Side-chain replacements in a minibinder against dTDP-4-dehydrorhamnose 3,5-epimerase

The starting design was a 72-residue minibinder that lay against a dTDP-4-dehydrorhamnose 3,5-epimerase from the Patescibacteria group, using two strands, a helix and the adjoining loops. All structures and effects on binding described here came from computational prediction, not laboratory measurement.

Target sequence: MKFTETEISGVYIIEPEPKNDHRGYFERIYCLDEFNRKRINFKIAQMNRSLSFRKGTIRGIHMQKSPKSEDKLISCIQGAVFDVVIDLREESKTFGKWIGNTLSFENKKMVFVPKDVAHGTQSLQDNTVVQYPVSEFYSPELATGIRWNDPYFKITWPIQENVIVSDIDASWQLFSPHHEK

Starting binder sequence: MAKKNSLKVRRIGDDVIISGSSDNHEAVAEFFRVYFRSLEAQGLLAGSRRRSSREIEELIEELDRLAEEIEQ

A model of the two together, with the target as the first chain:
Amino acid sequence: MKFTETEISGVYIIEPEPKNDHRGYFERIYCLDEFNRKRINFKIAQMNRSLSFRKGTIRGIHMQKSPKSEDKLISCIQGAVFDVVIDLREESKTFGKWIGNTLSFENKKMVFVPKDVAHGTQSLQDNTVVQYPVSEFYSPELATGIRWNDPYFKITWPIQENVIVSDIDASWQLFSPHHEK
Amino acid sequence: MAKKNSLKVRRIGDDVIISGSSDNHEAVAEFFRVYFRSLEAQGLLAGSRRRSSREIEELIEELDRLAEEIEQ
Repeated sequence: MKFTETEISGVYIIEPEPKNDHRGYFERIYCLDEFNRKRINFKIAQMNRSLSFRKGTIRGIHMQKSPKSEDKLISCIQGAVFDVVIDLREESKTFGKWIGNTLSFENKKMVFVPKDVAHGTQSLQDNTVVQYPVSEFYSPELATGIRWNDPYFKITWPIQENVIVSDIDASWQLFSPHHEK
Repeated sequence: MAKKNSLKVRRIGDDVIISGSSDNHEAVAEFFRVYFRSLEAQGLLAGSRRRSSREIEELIEELDRLAEEIEQ
């Protein structure tokens, strides 16, 4: 797998390296040893899958808090998503920054999202399927999020009309960066 | 105060990484129309077919120009 670090430290774009023949291709999409060589201890605890029926569907922006914070490896296995990460690591030089890029079945790209980085997606096509292993068990008491349209981050989503979002994702508390004094 | 109209485009390999924001909604809408055209031209959406390298390059250059105009 090819790892390319983004401007947000510890966030990687990961490309599988397919071996092609007349039947199609074979590719490795997870390898603990390759992560360890990047000094990432990514051990899978759970694996999740979502289907979004309509393009423009936003899921997120989600994070699980300490002490059960999680790493994620995001793949789009059908259709395409605009994948967004927000750096919420208080000691990071990129704290409060977000980036977005496209993951699709065709481009095969994955995103590694380290602990304390929030993650969300907007589907770019109907019937889009996202699959992602995580390094920690789900703990609803520690689940938190950033509102998709939070005025502090001002995430620029590709589909701006007829956005579809759950009630929970539409109602996360607005971010306040000035709680610390 | 954060800088207004600071939509940024970066290339990492074949990826187009987007960050920032702008209150110029018309300019943002135009940017994403070209962004989708670039994804289609690259064959990165289901049902799309990869176009010529020249056409793809022109669309990516247009994205850079639109982002620079928004940043001004």

The binder's second strand paired with a target strand through backbone hydrogen bonding between its Ile18 and target Gly100, while binder Ile17 rested on target Ile99 and Asn101. Binder Arg10 and Asp15 formed salt bridges with target Glu7 and Lys109, respectively. From the first helix, Phe32 and Phe36 covered the target loop running from Thr156 to Ile159, and Tyr35 and Leu39 met target Thr102. The following binder loop reached target Ser104, Asn107 and Gln125.

Each variant was made from the best design so far, called the template, and compared with it. All replacements were in the binder.

1. Benchmarked against the starting design, the variant combining Asp15 to Trp and Leu45 to Glu ranked far lower for predicted binding. Asp15 had touched target Ile13 and paired with target Lys109, and Leu45 had leaned on target Gln125. The variant could not be placed reliably on the target. A bulky indole in place of a salt bridge, or a charge in place of a nonpolar contact, could each have been costly, but their effects could not be separated.

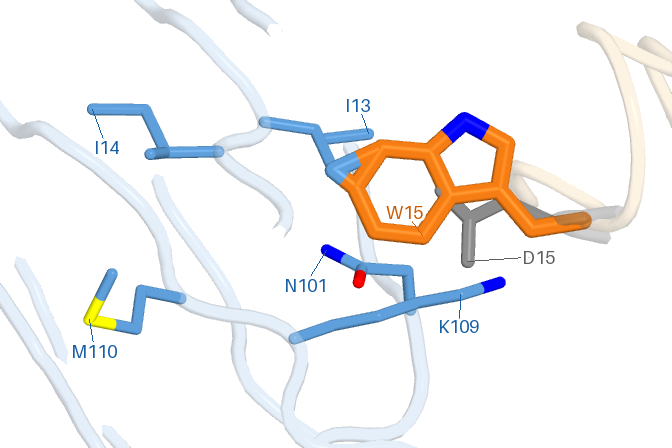
Asp15 to Trp beside target Ile13, Asn101 and Lys109, with the old side chain in gray, the new one in orange and target residues in blue. Here and below, any dashes link polar atoms that lie close in one sampled model; the text follows the consensus of the predictions, so the two can differ.

2. As a result of Leu44 to Ala, predicted affinity increased greatly. This loop residue gave up its contact with target Asn107 but kept its backbone hydrogen bond to target Ser104, and binder Tyr35 gained a hydrogen bond to the backbone of target Thr102. The smaller side chain may have let the helix and loop settle better against a polar surface that offered leucine little. The variant became the template.

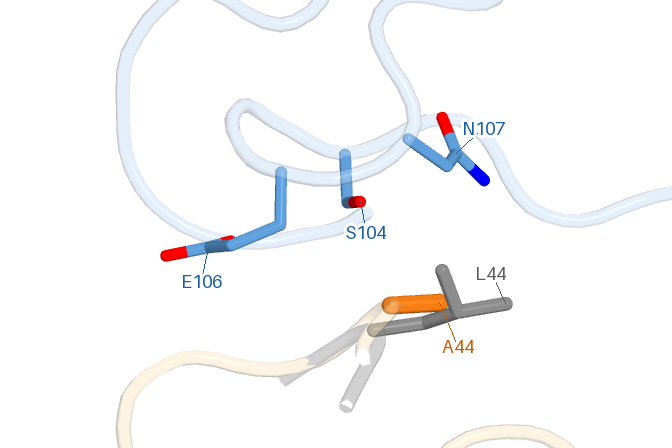
Leu44 to Ala near target Ser104, Glu106 and Asn107.

3. Upon Gly13 to Glu together with Phe32 to Tyr, the complex was predicted to form more readily. Loop residue 13, previously without a lasting contact, formed a salt bridge with target Lys2, though it also approached the like charge of target Glu15. On the helix, Tyr32 retained the ring's contacts with target Thr156, Trp157 and Pro158, reached target Phe82, and hydrogen-bonded to both the backbone and side chain of Thr156. Binder Gly20 lost its own bond to that threonine. Either replacement could have supplied the gain, and both were carried forward.

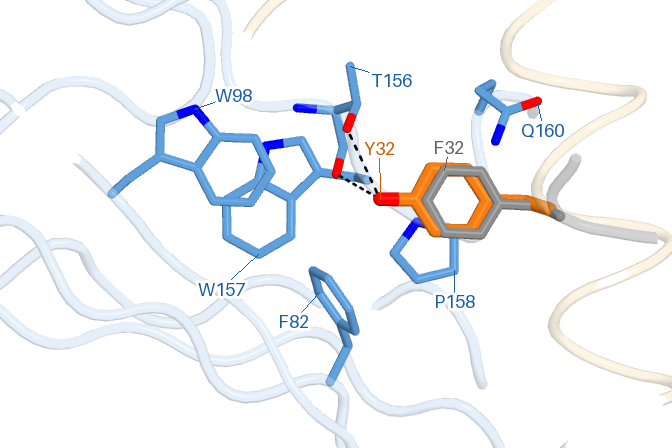
Phe32 to Tyr among target Phe82, Thr156, Trp157 and Pro158.

4. Under Gly20 to Ala, the modelled interface became much weaker. In the template, this glycine just beyond the second strand made a backbone hydrogen bond to target Trp98. With alanine, no dependable binding arrangement emerged. Glycine allows close approaches and backbone angles that other residues disfavor, so even a methyl group may have been too much here.

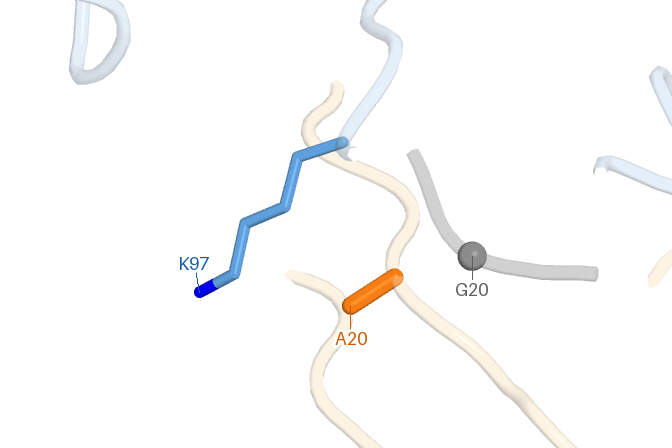
Gly20 to Ala near target Lys97.

5. For predicted binding to the target, Glu13 to Phe was harmful. The ring lay against target Lys2 but could not reproduce the salt bridge, and binder Ile17 lost contact with target Ile13. Charge pairing therefore seemed more valuable here than nonpolar contact, even with target Glu15 nearby.

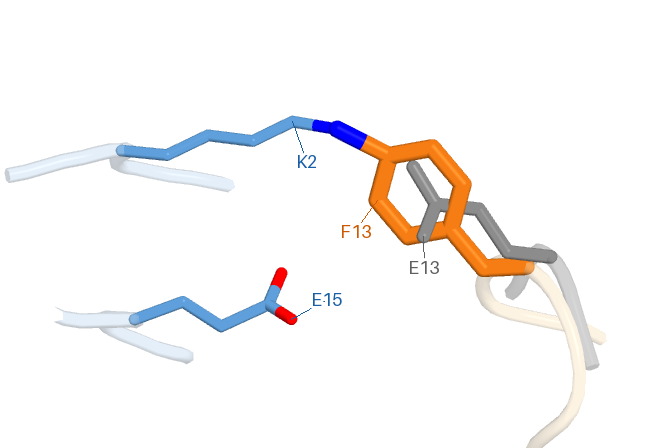
Glu13 to Phe beside target Lys2 and Glu15.

6. Judged against the template, the Phe36 to Asp variant's predicted hold on the target was neither firmer nor looser. Phe36 had covered target Leu124, Pro158 and Ile159, whereas aspartate made no persistent contact. Giving up such a hydrophobic patch would ordinarily carry a cost, and the contacts did not explain the tolerance. The template kept Phe36.

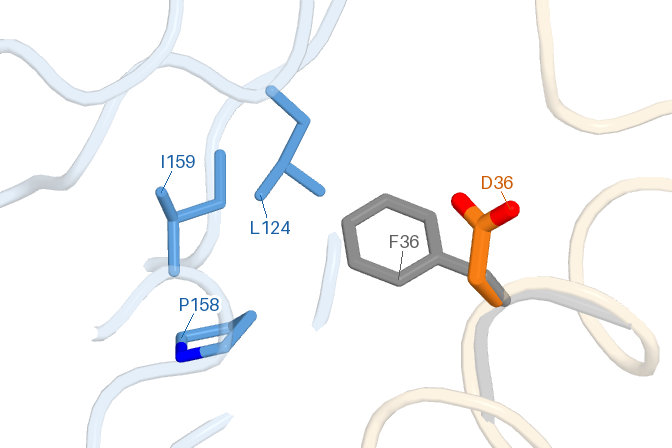
Phe36 to Asp opposite target Leu124, Pro158 and Ile159.

7. Benchmarked against the template, the Asp15 to Asn variant ranked higher for predicted binding. On the second strand, the salt bridge with target Lys109 gave way to a hydrogen bond with the same lysine and a contact with target Ile13. Binder Ile12 also gained contact with target Thr6. An amide of similar size may have suited this mixed surface because it kept a polar link without bringing another negative charge near target Glu15. Asn15 entered the template.

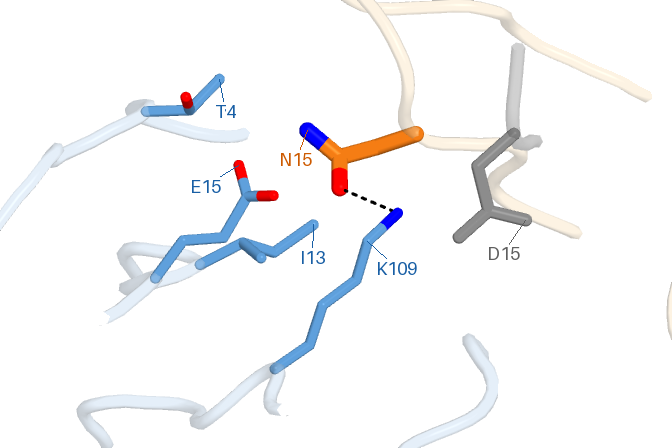
Asp15 to Asn among target Thr4, Ile13, Glu15 and Lys109.

8. As a result of Leu7 to His, predicted affinity fell sharply. Leu7, on the first strand, had rested against target Thr156, and the variant had no well-defined placement. A flat, polar imidazole may have fitted poorly where leucine sat, or disturbed the binder's own fold. The single original contact did not account for so large an effect.

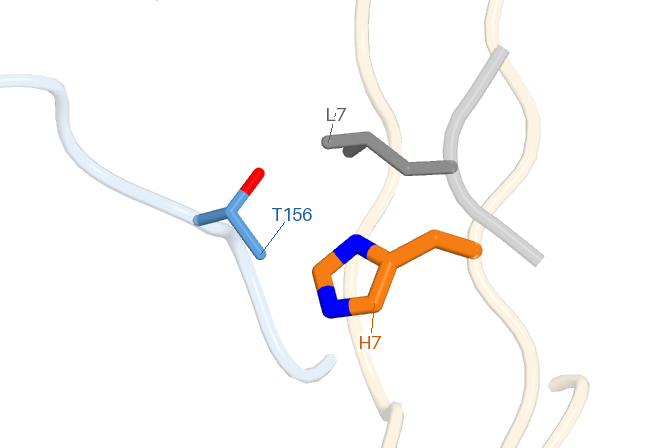
Leu7 to His near target Thr156, with the variant superimposed on the template's pose.

9. Upon Gly20 to Leu together with Tyr35 to Leu, the complex was predicted to form far less readily. Gly20 had bonded to target Trp98, while Tyr35 had touched target Phe82 and hydrogen-bonded to the backbone and side chain of target Thr102. The prediction could not position this variant with confidence. Leucine has no hydroxyl to replace tyrosine's, but since alanine at position 20 had already been damaging, the loss could not be assigned to position 35.

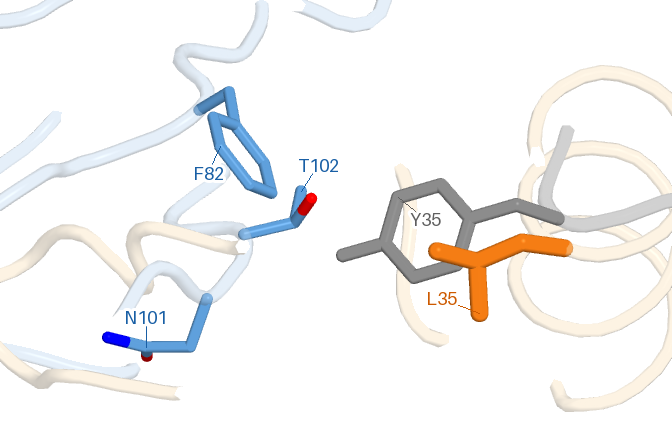
Tyr35 to Leu near target Phe82, Asn101 and Thr102, overlaid on the template's pose.

10. Under Leu45 to Tyr, the modelled interface became weaker. The new loop side chain still touched target Gln125 and also reached target Ala80, and binder Ala46 gained a backbone hydrogen bond to target Glu106. However, binder Tyr32 lost its bond to the side chain of target Thr156, and binder Phe36 parted from target Ile159. The ring may have gained its local contacts by shifting the neighboring helix.

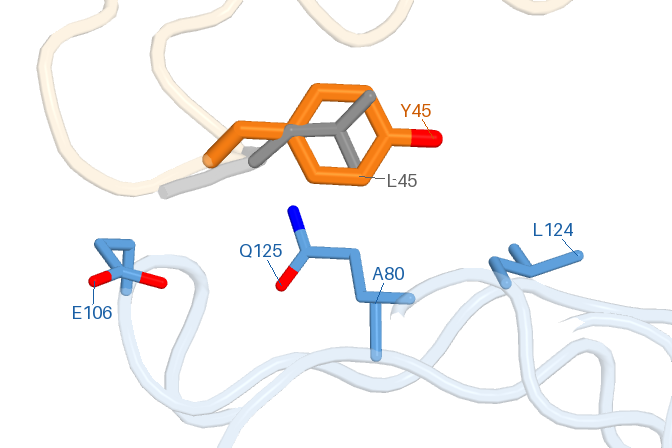
Leu45 to Tyr near target Ala80, Glu106, Leu124 and Gln125.

11. For predicted binding to the target, Leu39 to Tyr was very harmful. This helix position still touched target Thr102, and binder His25 gained a hydrogen bond to target Gln160. Yet binder Leu45 left target Gln125, Phe36 left target Ile159, and Tyr32 lost its bond to the side chain of target Thr156. Losses on both sides of the replacement suggested that the longer, rigid side chain had wedged the helix out of position.

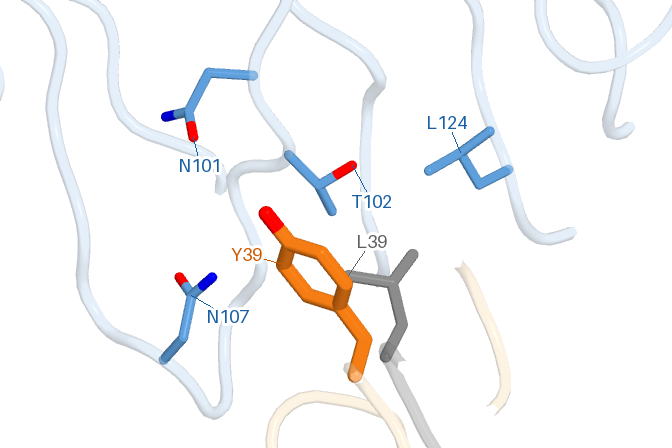
Leu39 to Tyr beside target Thr102, Asn107 and Leu124.

12. Judged against the template, the Ile17 to Lys variant's predicted hold on the target was much looser. From the second strand, isoleucine had contacted target Thr6, Ile13 and Ile99. Lysine kept Thr6, touched target Asn101 and formed a salt bridge with target Glu7, but abandoned both isoleucines. Binder Arg10 and Ile12 also lost packing contacts, and Tyr32 lost a hydrogen bond. The new ion pair apparently could not compensate for removing a branched, strand-favoring residue from a hydrophobic patch.

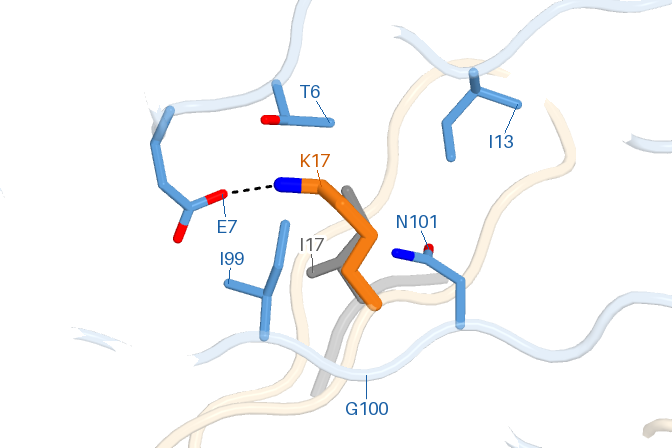
Ile17 to Lys among target Thr6, Glu7, Ile13, Ile99 and Asn101.

13. Benchmarked against the template, the Asn15 to Tyr variant ranked lower for predicted binding. Tyrosine lay against target Ile13 and Lys109 but lacked the hydrogen bond to the lysine. Nearby, binder Asp14 lost its backbone bond to that lysine, Ile12 left target Thr6, and Ile17 left target Ile13, while binder Glu13 came close to target Glu15. Neutrality alone was evidently insufficient, and the ring's bulk probably unsettled the hairpin.

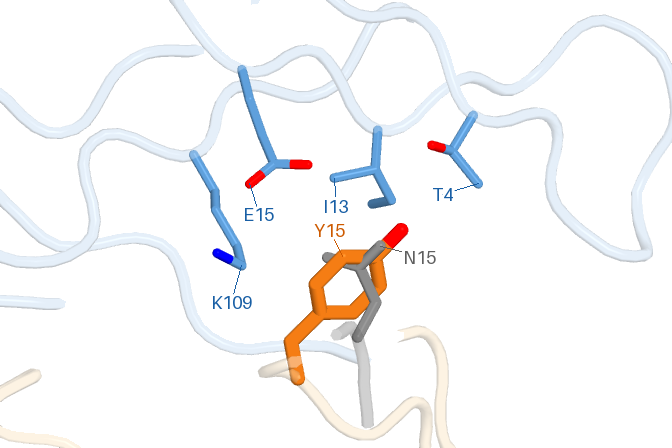
Asn15 to Tyr near target Thr4, Ile13, Glu15 and Lys109.

14. As a result of Tyr35 to Asn, predicted affinity decreased greatly. Tyrosine's contact with target Phe82 and both its hydrogen bonds to target Thr102 vanished, leaving asparagine with no regular partner. Binder Tyr32 and Phe36 each lost a contact as well. Although polar, asparagine was presumably too short to span the gap that tyrosine bridged with its ring and hydroxyl.

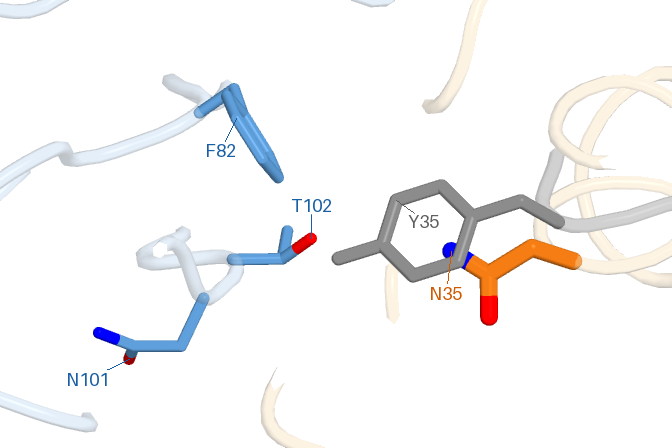
Tyr35 to Asn opposite target Phe82, Asn101 and Thr102.

15. Upon Leu39 to Trp, the complex was predicted to form much less readily. Like leucine, the indole touched target Thr102, but binder Tyr32, Phe36 and Leu45 lost the same contacts as with tyrosine at this position. Two aromatic residues giving the same pattern strengthened the inference that space here was limited.

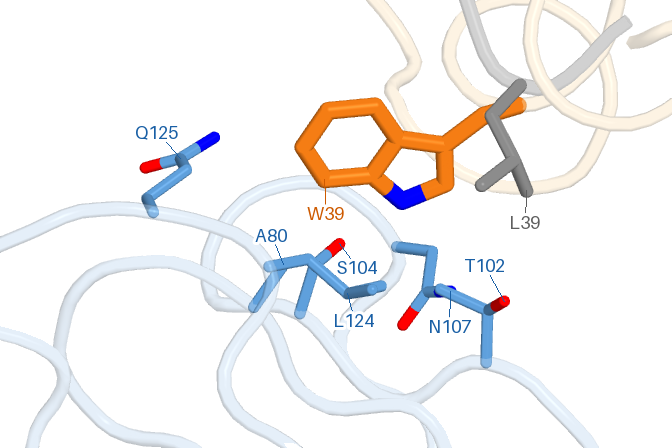
Leu39 to Trp among target Thr102, Ser104, Leu124 and Gln125.

16. Under Gly20 to Asn, the modelled interface became far weaker. The backbone hydrogen bond to target Trp98 disappeared, and asparagine only grazed that residue and target Thr156. Binder Ile12 and Ile17 both lost target Thr6, although binder Ala46 gained a backbone bond to target Glu106. Asparagine can often adopt glycine-like backbone angles, so the result hinted that the position had no room for a side chain.

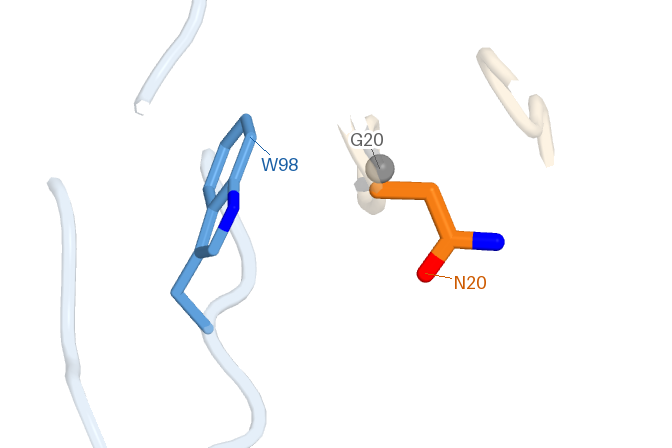
Gly20 to Asn beside target Trp98.

17. For predicted binding to the target, Ala29 to Leu was inconsequential. On the first helix, alanine had only brushed target Gln160, and leucine found no lasting partner, as might be expected at the interface's rim. Binder Gly20 regained a backbone bond to target Thr156, while Tyr32 lost its bond to that residue's side chain. The latter loss was thus unlikely to explain the earlier declines by itself. Ala29 was retained.

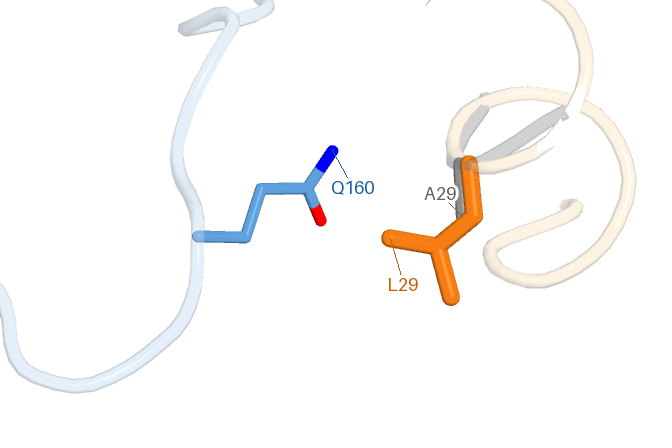
Ala29 to Leu near target Gln160.

The best design overall was variant 7, which carried Gly13 to Glu, Asp15 to Asn, Phe32 to Tyr and Leu44 to Ala. It was predicted to bind far better than the starting design, with a confidently modelled interface.

Final binder sequence: MAKKNSLKVRRIEDNVIISGSSDNHEAVAEFYRVYFRSLEAQGALAGSRRRSSREIEELIEELDRLAEEIEQ

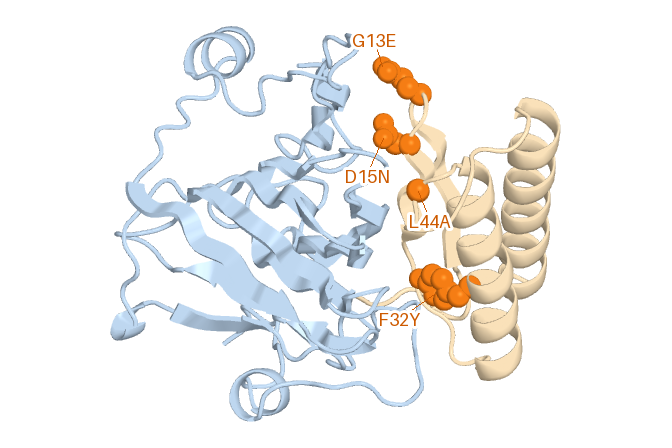
The final complex, with the target in pale blue, the binder in pale orange and the side chains that differ from the start as orange spheres.

For this target, the predictions favored a closely fitted binder strand beside a well-seated helix. Along the strands, they favored Leu7 against target Thr156, hydrophobic Ile17 over target Ile13 and Ile99, and glycine at position 20 beside target Trp98. At the hairpin turn, they preferred an acidic residue 13 facing target Lys2 and a small neutral amide at 15 facing target Lys109. On the helix, they favored Tyr35 bridging target Phe82 and Thr102, with Leu39 beside it. Tyr32 suited the target's Thr156 loop, although its benefit was never isolated. The following binder loop fared best with a small residue at 44 and leucine at 45, while positions 29 and 36 each tolerated the one replacement tried.

The predictions disfavored any side chain tested at binder position 20, histidine at 7, lysine at 17, a short polar residue at 35, and aromatic rings at 13, 15, 39 and 45. Added bulk or a new contact tended not to pay when it cost the neighboring residues their fit.